# Fitting a nanobody to a patch of leucines and charges

How do you cover a greasy patch that is ringed with charges? Exposed leucines invite burial, but burying them also takes water away from the lysines and carboxylates next door, which then need partners. That is the problem posed by this site on a Bacillaceae protein, the Na+-translocating membrane potential-generating system MpsC domain-containing protein.

Here is the target sequence, possibly one domain of the full protein: MEPISKKKIATLYTQISQEIFNVGVNTQKIDIIDNKILILAQSKRMPALEALSEEYRELVMSLDAALSTKYKKMLKQKVELLFDIQVTSLFRDYDPVTENSCTVICFK

And here is the starting nanobody: QLQLVESGGGLVQAGGSMRLSCAASRNIRGYVLGWHRQAPGKQRELVAKIRDTRASYADSVKGRFTISRDNTKNTVYLQMNSLKVEDTAVYYCAADTEESYPIYWGQGTQVTVSS

Modelled complex:
Amino acid sequence: MEPISKKKIATLYTQISQEIFNVGVNTQKIDIIDNKILILAQSKRMPALEALSEEYRELVMSLDAALSTKYKKMLKQKVELLFDIQVTSLFRDYDPVTENSCTVICFK
Amino acid sequence: QLQLVESGGGLVQAGGSMRLSCAASRNIRGYVLGWHRQAPGKQRELVAKIRDTRASYADSVKGRFTISRDNTKNTVYLQMNSLKVEDTAVYYCAADTEESYPIYWGQGTQVTVSS
Repeated sequence: MEPISKKKIATLYTQISQEIFNVGVNTQKIDIIDNKILILAQSKRMPALEALSEEYRELVMSLDAALSTKYKKMLKQKVELLFDIQVTSLFRDYDPVTENSCTVICFK
Repeated sequence: QLQLVESGGGLVQAGGSMRLSCAASRNIRGYVLGWHRQAPGKQRELVAKIRDTRASYADSVKGRFTISRDNTKNTVYLQMNSLKVEDTAVYYCAADTEESYPIYWGQGTQVTVSS
């Protein structure tokens, strides 16, 4: 019901990151362009996934996908409840080499 | 911890009406309250929400559903009119605020609309 705010989006993003990954967000940049919210963030890889990434690559890839799906679900539910928007698509990817993530919320 | 308990679900014929209630265990002032629903095999979707007295609705229920709240009873309601078979789902009460995590959910109440 509130207007979209970069500050509030940043707070939500960090809260969900702490909940799912138990890590903070080092930096983040949020842009709102028409009906899209772009979130570029840097956060450390979850230590358990990093420790297993070389020896158990396929298992870690599957865990990354499941965690991303859970993150997107939680983010969608929070933004739709707290803001005056309806999410039409949500995209997210994380690059563990650079520890950068990109999240795009398409809404109406 | 905020606890939410839904009631009022059941079986109703298409075209009928039903009112859902959600009782909260503590004061709901300052929360955004919502009703979500989840049909079998589908994702949970927001159908109505209210902050203070300002409500909004999903397009699929606009004009048929009305959300309201009674802060003195710590209760939020969903009045559902002109029910359709596609309204069949488990309905969940939700409460959230920008200052806290997580979203608080009820256990759900089944609504079944028969033709």

Numbering runs sequentially along each chain, without an antibody scheme. Every structure and outcome we discuss is a computed prediction, with nothing measured.

At the start, the target's helical residues Leu81 and Leu82 lie against the binder's Val32 and Asp96, while CDR3 surrounds the target's Lys78. We compare each new design with the best so far, the working design.

## 1. D96G/T97S

We begin in CDR3 with D96G/T97S, which ranks far worse than the starting nanobody. The binder's Asp96 forms a salt bridge with the target's Lys78 and rests against both leucines, whereas Thr97 only grazes the site. Glycine removes both charge and packing, a plausible cause, though the mutant cannot be placed reliably.

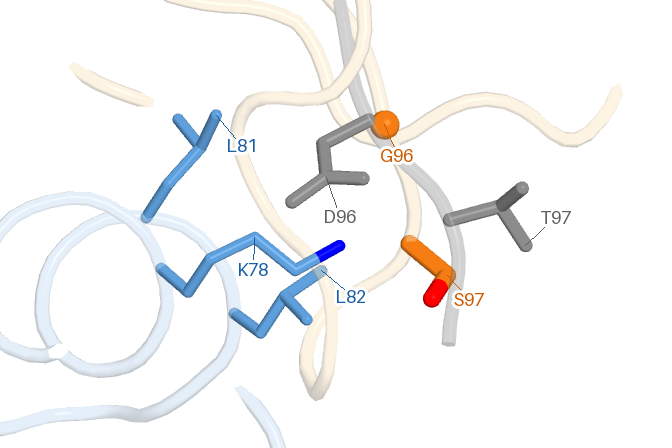
D96G/T97S is laid onto the earlier pose, with old side chains in gray, new ones in orange, and target Lys78, Leu81 and Leu82 in blue. Throughout, dashed lines are the polar contacts of just the one model drawn; the text goes by what most predictions agree on, which may be fewer bonds.

## 2. K49V/S100N

K49V/S100N is a much poorer predicted binder, with no dependable pose. The binder's Lys49, in CDR2, donates hydrogen bonds to the backbone of target Glu80 and Phe83, which a valine side chain cannot do. In CDR3, Ser100 bonds to target Lys78 through its own backbone, so asparagine's part is harder to judge.

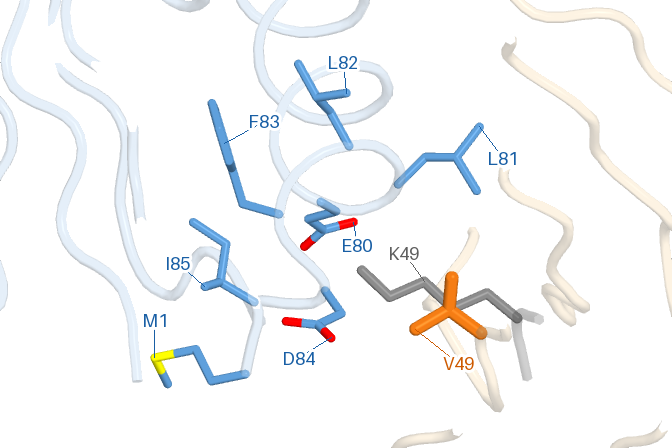
K49V is shown beside target residues including Glu80, Leu81, Phe83 and Asp84.

## 3. D96W/E98K

The calculation strongly disfavors D96W/E98K. These two CDR3 carboxylates pair with the target's Lys78 and Lys8, respectively. One becomes a bulky ring and the other a positive charge, probably spoiling the match to both lysines, although the new geometry is uncertain.

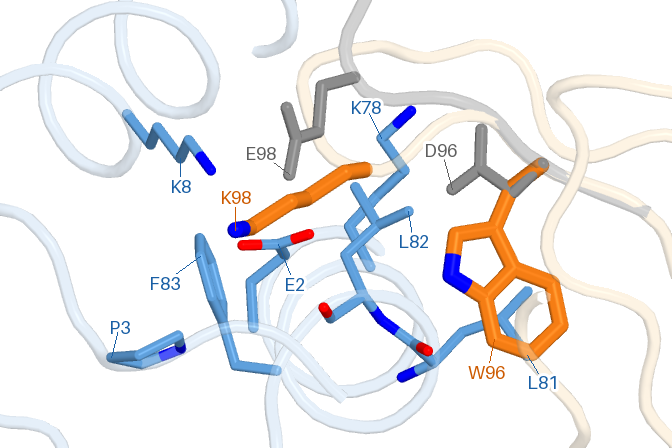
D96W/E98K is overlaid on the earlier pose near target Lys8, Lys78, Leu81 and Leu82.

## 4. T97S/Y101F

T97S/Y101F ranks better and becomes the working design. The binder's Tyr101 lies against target Glu19, Met74 and Lys78; Phe101 meets Gln15 and Glu19 and hydrogen-bonds to Lys78 through its backbone. Binder position 97 stays marginal. Losing the hydroxyl may let the ring settle differently, but we cannot separate the two mutations.

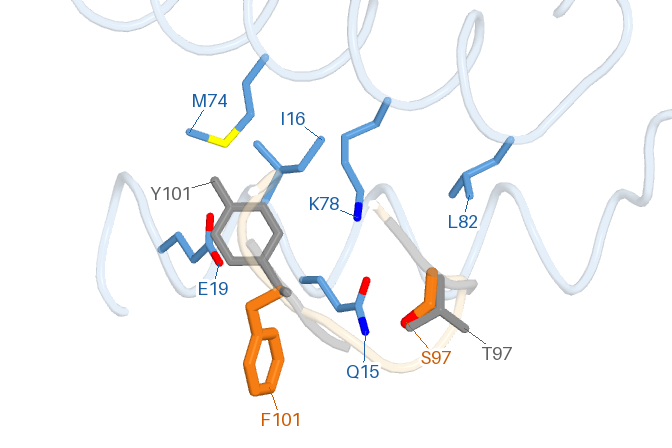
T97S/Y101F appears with target Gln15, Ile16, Glu19, Met74, Lys78 and Leu82.

## 5. G34Y/F101M

With G34Y/F101M, the modelled interaction gets much weaker, and no clear pose emerges. The binder's Gly34, in CDR1, just brushes target Leu81, so tyrosine may have no room. Methionine also replaces the flat ring beside target Gln15 and Glu19 with a flexible chain.

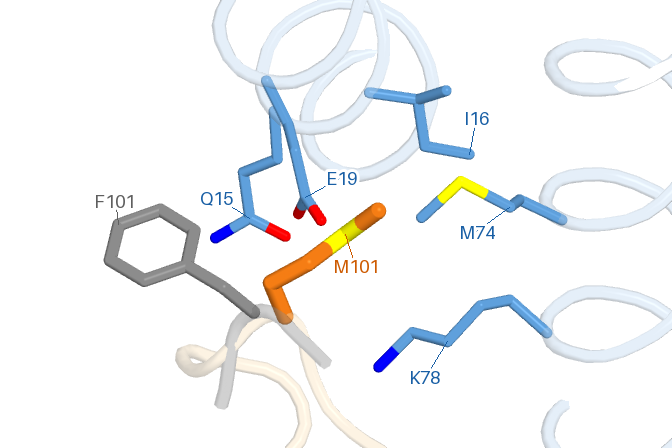
F101M is drawn among target Gln15, Ile16, Glu19, Met74 and Lys78.

## 6. S97Y/I103Q

S97Y/I103Q ranks far worse. The binder's Ile103 nestles against target Gln77, Lys78 and Leu81, where polar glutamine may be a poorer match for the hydrocarbon surface. Tyrosine meanwhile adds bulk at a CDR3 position that scarcely reaches the target. Without a trustworthy structure, either explanation remains open.

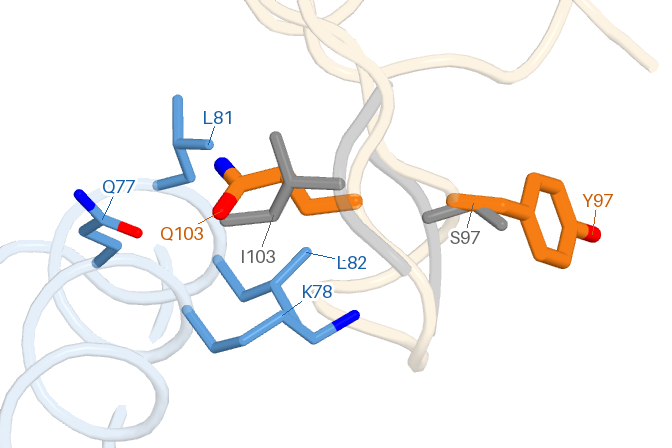
S97Y/I103Q is laid onto the earlier pose beside target Gln77, Lys78, Leu81 and Leu82.

## 7. K49Y/S100Y

K49Y/S100Y is heavily disfavored by the calculation, which cannot settle on a complex. In the working design, Lys49 bonds to the target backbone at Glu80, Leu81 and Phe83 and pairs with target Asp84. A neutral tyrosine is unlikely to replace that network, and the second ring may disturb CDR3 near target Lys78.

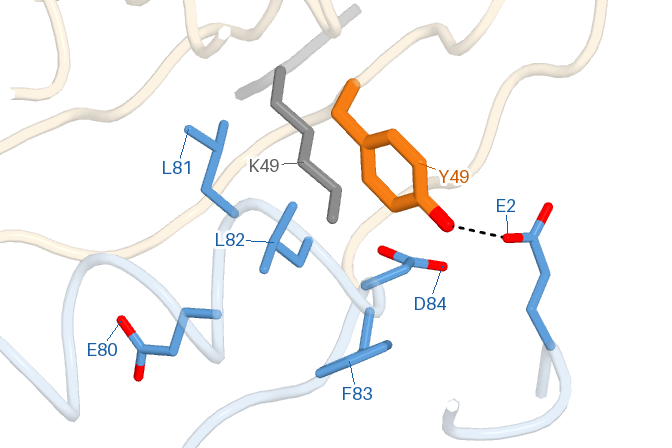
K49Y is shown with target Glu2 and the stretch from Glu80 to Asp84.

## 8. R54E/S100M

R54E/S100M gives a far poorer predicted binder. Glu54, in CDR2, gains a hydrogen bond to the backbone of target Met1, but the binder's Met100 loses the bond to target Lys78 and merely skims Gln15. Elsewhere, binder Lys49 loses its salt bridge and Glu98 its packing against target Lys8, suggesting a disturbance that spreads.

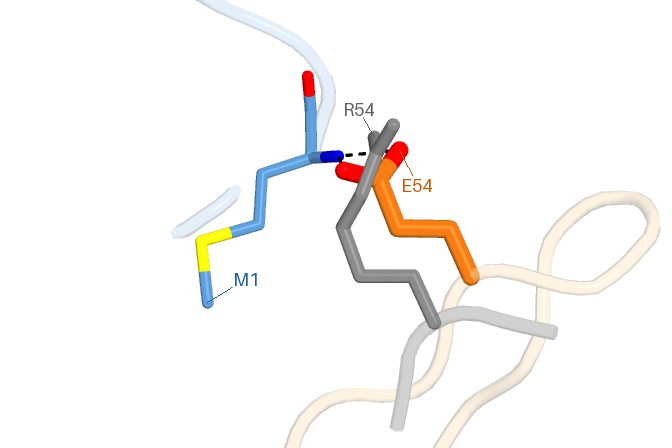
R54E is drawn next to target Met1.

## 9. R51W/D96E

The modelled interaction gets far weaker with R51W/D96E, leaving the pose unresolved. Tryptophan removes the charge with which the binder's Arg51 pairs with target Glu2. Glutamate keeps the charge at binder position 96, but its extra methylene may fit poorly between target Lys78 and the leucines.

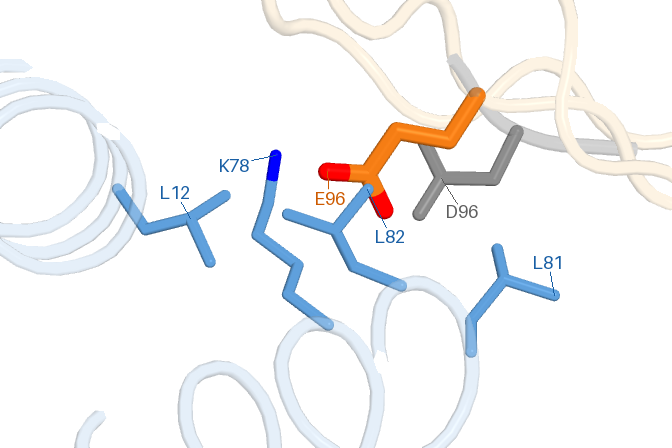
D96E appears beside target Leu12, Lys78, Leu81 and Leu82.

## 10. D96Q/I103S

D96Q/I103S ranks much worse. The binder's Gln96 still touches target Leu81 but has no salt bridge, and Ser103 trades isoleucine's packing for a hydrogen bond to target Lys78. The binder's Phe101 picks up target Lys8, Thr11 and Leu82, which suggests a rearranged interface. New contacts need not repay the lost ones.

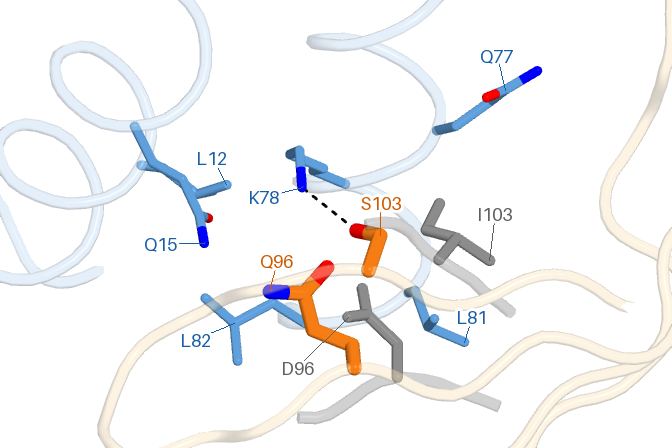
D96Q/I103S is shown with target residues including Gln77, Lys78, Leu81 and Leu82.

## 11. S97P/S100G

S97P/S100G ranks worse. The binder's Gly100 keeps the backbone bond to target Lys78, while Pro97 makes no lasting contact. Nearby, Asp96 loses its packing against target Leu82, and Glu98 against target Lys8. Proline restricts a backbone and glycine loosens it, so CDR3 may have changed shape.

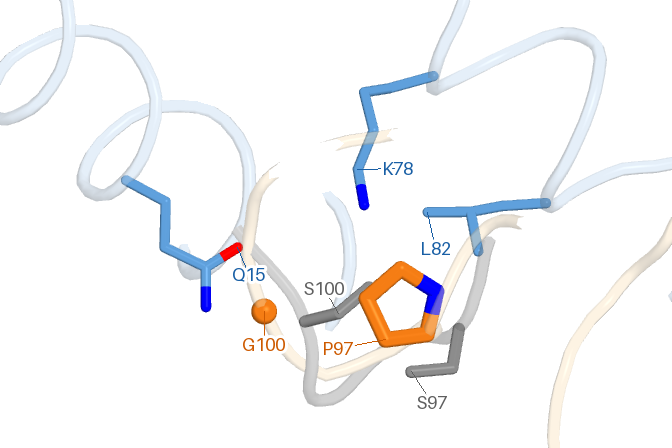
S97P/S100G is drawn with target Gln15, Lys78 and Leu82.

## 12. G34E/A94F

G34E/A94F is a much poorer predicted binder and cannot be positioned with confidence. The binder's Gly34 and Ala94 are both tiny and only lightly touch target Leu81. Enlarging them may crowd that leucine, and glutamate would also bring a charge beside it.

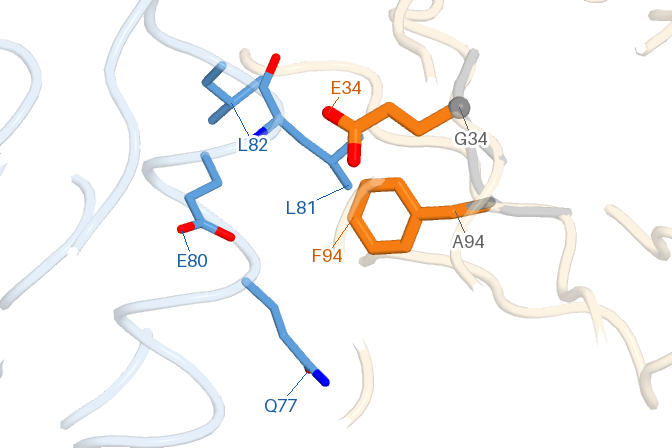
G34E/A94F is overlaid on the earlier pose near target Gln77, Glu80, Leu81 and Leu82.

## 13. G34F/S100G

The calculation strongly disfavors G34F/S100G and offers no reliable complex. In design 11, S100G is compatible with the bond to target Lys78 and comes with a smaller loss. That casts suspicion on the binder's new ring beside target Leu81, without isolating it.

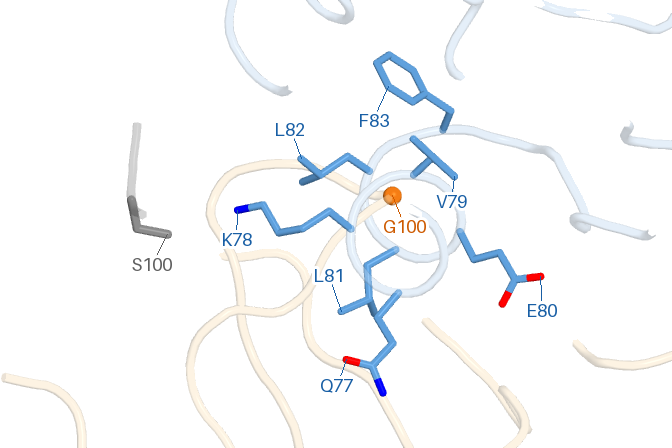
S100G is laid onto the earlier pose alongside target Gln77 through Phe83.

## 14. E98W/P102Y

E98W/P102Y ranks about the same, so we keep the working design. The binder's Trp98 gives up the salt bridge but lies against target Lys8, Leu82 and Phe83. Its Tyr102 adds a hydrogen bond to target Glu19, where proline had no steady contact. Gains and losses may cancel, so a charge at position 98 does not appear essential.

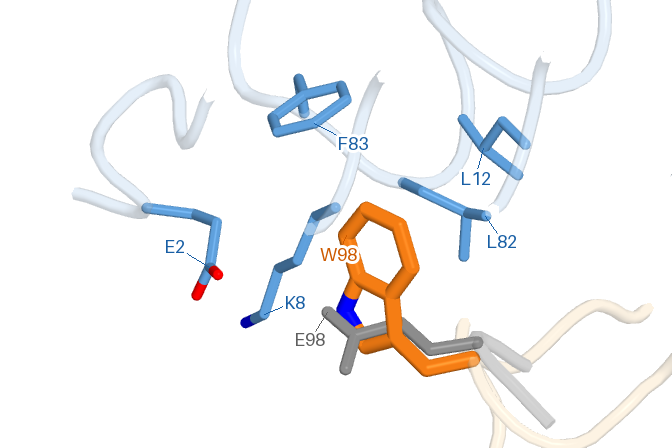
E98W appears among target Glu2, Lys8, Leu12, Leu82 and Phe83.

## 15. G34N/R54S

With G34N/R54S, the modelled interaction gets much weaker and the pose becomes uncertain. The binder's Arg54 hardly reaches target Met1, so little direct contact is at stake there. Crowding of target Leu81 by asparagine seems likelier, and would fit the other Gly34 replacements.

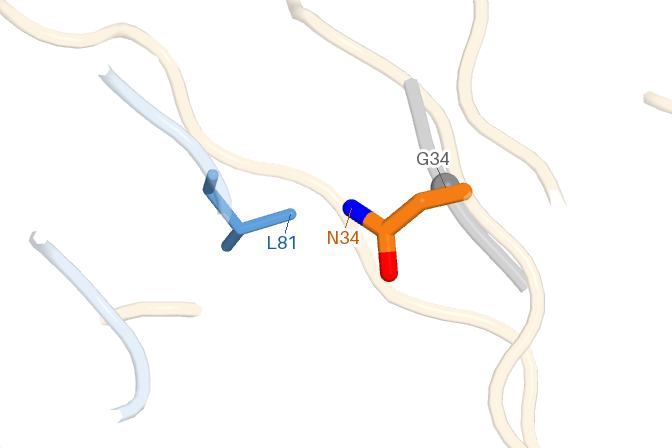
G34N is shown next to target Leu81.

## 16. K49R/S100T

K49R/S100T is a better predicted binder, and we carry both mutations forward. The binder's Arg49 keeps the salt bridge to target Asp84 and now also lies against it, while retaining only the backbone bond to Leu81. Thr100 preserves the bond to target Lys78. Elsewhere, binder Ser56 gains a hydrogen bond to target Asp84, and binder Asp59 pairs with target Lys108. These conservative mutations may seat this edge of the interface more closely.

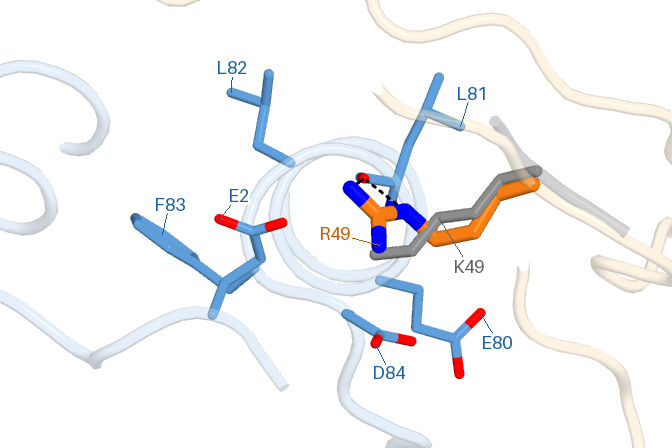
K49R is drawn with target Glu2 and Glu80 through Asp84.

## 17. S56K/E98L

S56K/E98L ranks far worse, with no convincing pose. Lysine might seem suited to target Asp84, but it replaces a short hydrogen-bonding serine and may crowd the binder's Arg49. Leucine forfeits the salt bridge to target Lys8, perhaps without enough surface to compensate as tryptophan might.

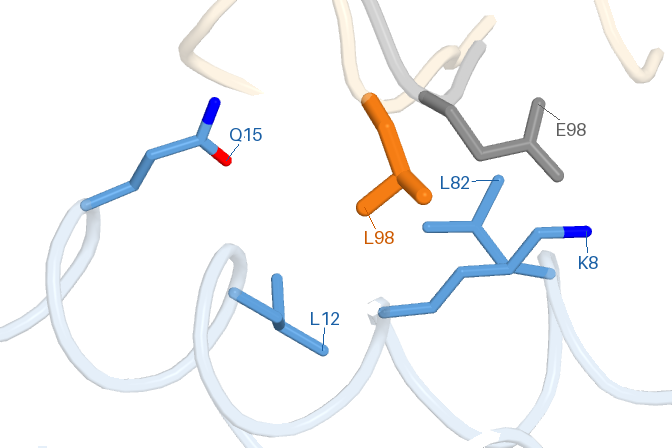
E98L appears beside target Lys8, Leu12, Gln15 and Leu82.

## 18. R51E/R54K

R51E/R54K is favored by the calculation and becomes the working design. CDR2 gives up its salt bridge to target Glu2 and its contacts with Met1, and both new residues only graze the target. The binder's Arg49 gains a bond to the backbone of target Leu82, and Glu98 now meets target Leu82 and Phe83, though binder Trp105 leaves target Gln77. The local contacts do not explain the gain, which may be indirect.

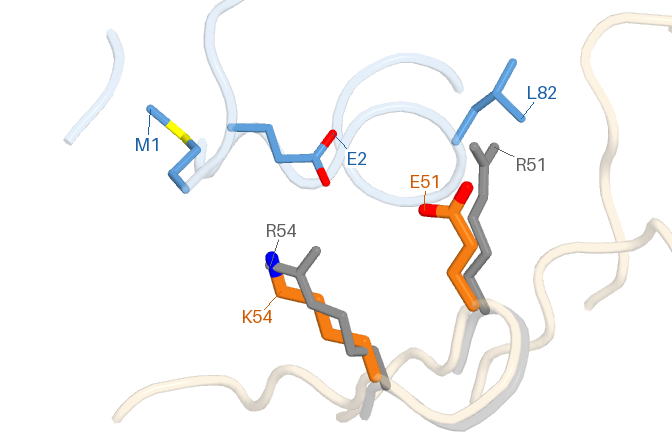
R51E/R54K is shown with target Met1, Glu2 and Leu82.

## 19. D96G/E98L

D96G/E98L is a far poorer predicted binder, and its placement is unreliable. CDR3 loses the carboxylates that pair with target Lys78 and Lys8, along with aspartate's packing against the leucines. Either mutation could account for the drop.

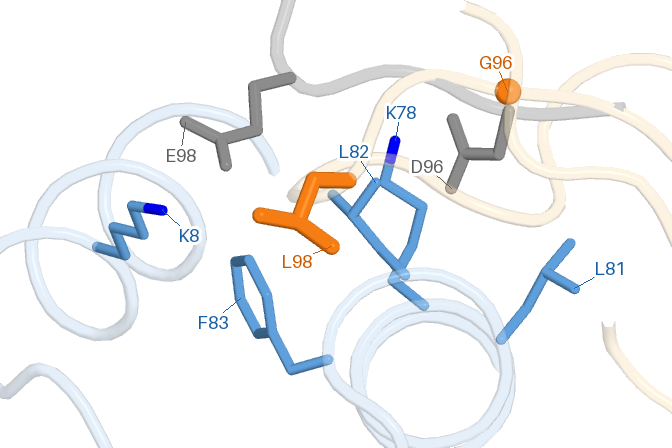
D96G/E98L is overlaid on the earlier pose near target Lys8, Lys78, Leu81, Leu82 and Phe83.

## What the target asks of a binder

The best overall is design 18, which carries K49R/R51E/R54K/T97S/S100T/Y101F. It ranks far better than the start, and its interface is predicted with confidence.

Here is its sequence: QLQLVESGGGLVQAGGSMRLSCAASRNIRGYVLGWHRQAPGKQRELVARIEDTKASYADSVKGRFTISRDNTKNTVYLQMNSLKVEDTAVYYCAADSEETFPIYWGQGTQVTVSS

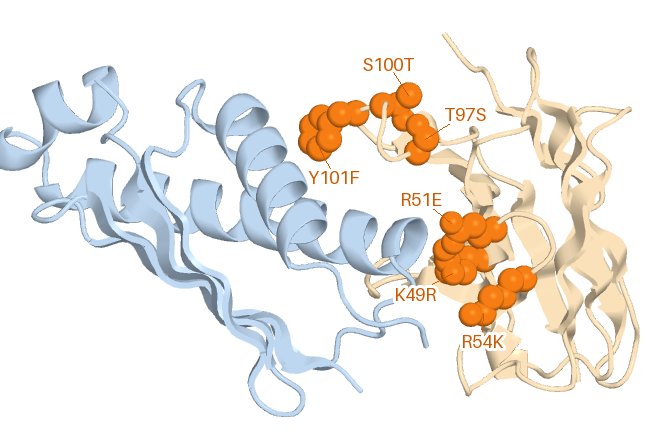
The final complex shows the target in pale blue and the binder in pale orange, with side chains that differ from the start as orange spheres.

So, back to our greasy patch. The predictions favor surrounding target Leu81 with the binder's Val32, His36, Leu46 and Ile103, while keeping glycine at position 34. Around that core, they favor matched charges: a short aspartate at binder position 96 for target Lys78, and a long, positive hydrogen-bond donor at 49 for target Asp84 and the nearby backbone. The binder's Ser56 and Asp59 support that edge.

Elsewhere in CDR3, they favor serine or threonine at 100 and an aromatic ring at 101. Position 98 accepts glutamate opposite target Lys8, or tryptophan when accompanied by P102Y. The CDR2 contacts with the target's N-terminus appear dispensable.

Because the mutations come in pairs, these preferences remain inferences. With that caution, the predictions argue against enlarging the binder's Gly34, replacing Asp96 even with glutamate, removing the charge at 49, making Ile103 polar, or putting bulky side chains at 97 and 100.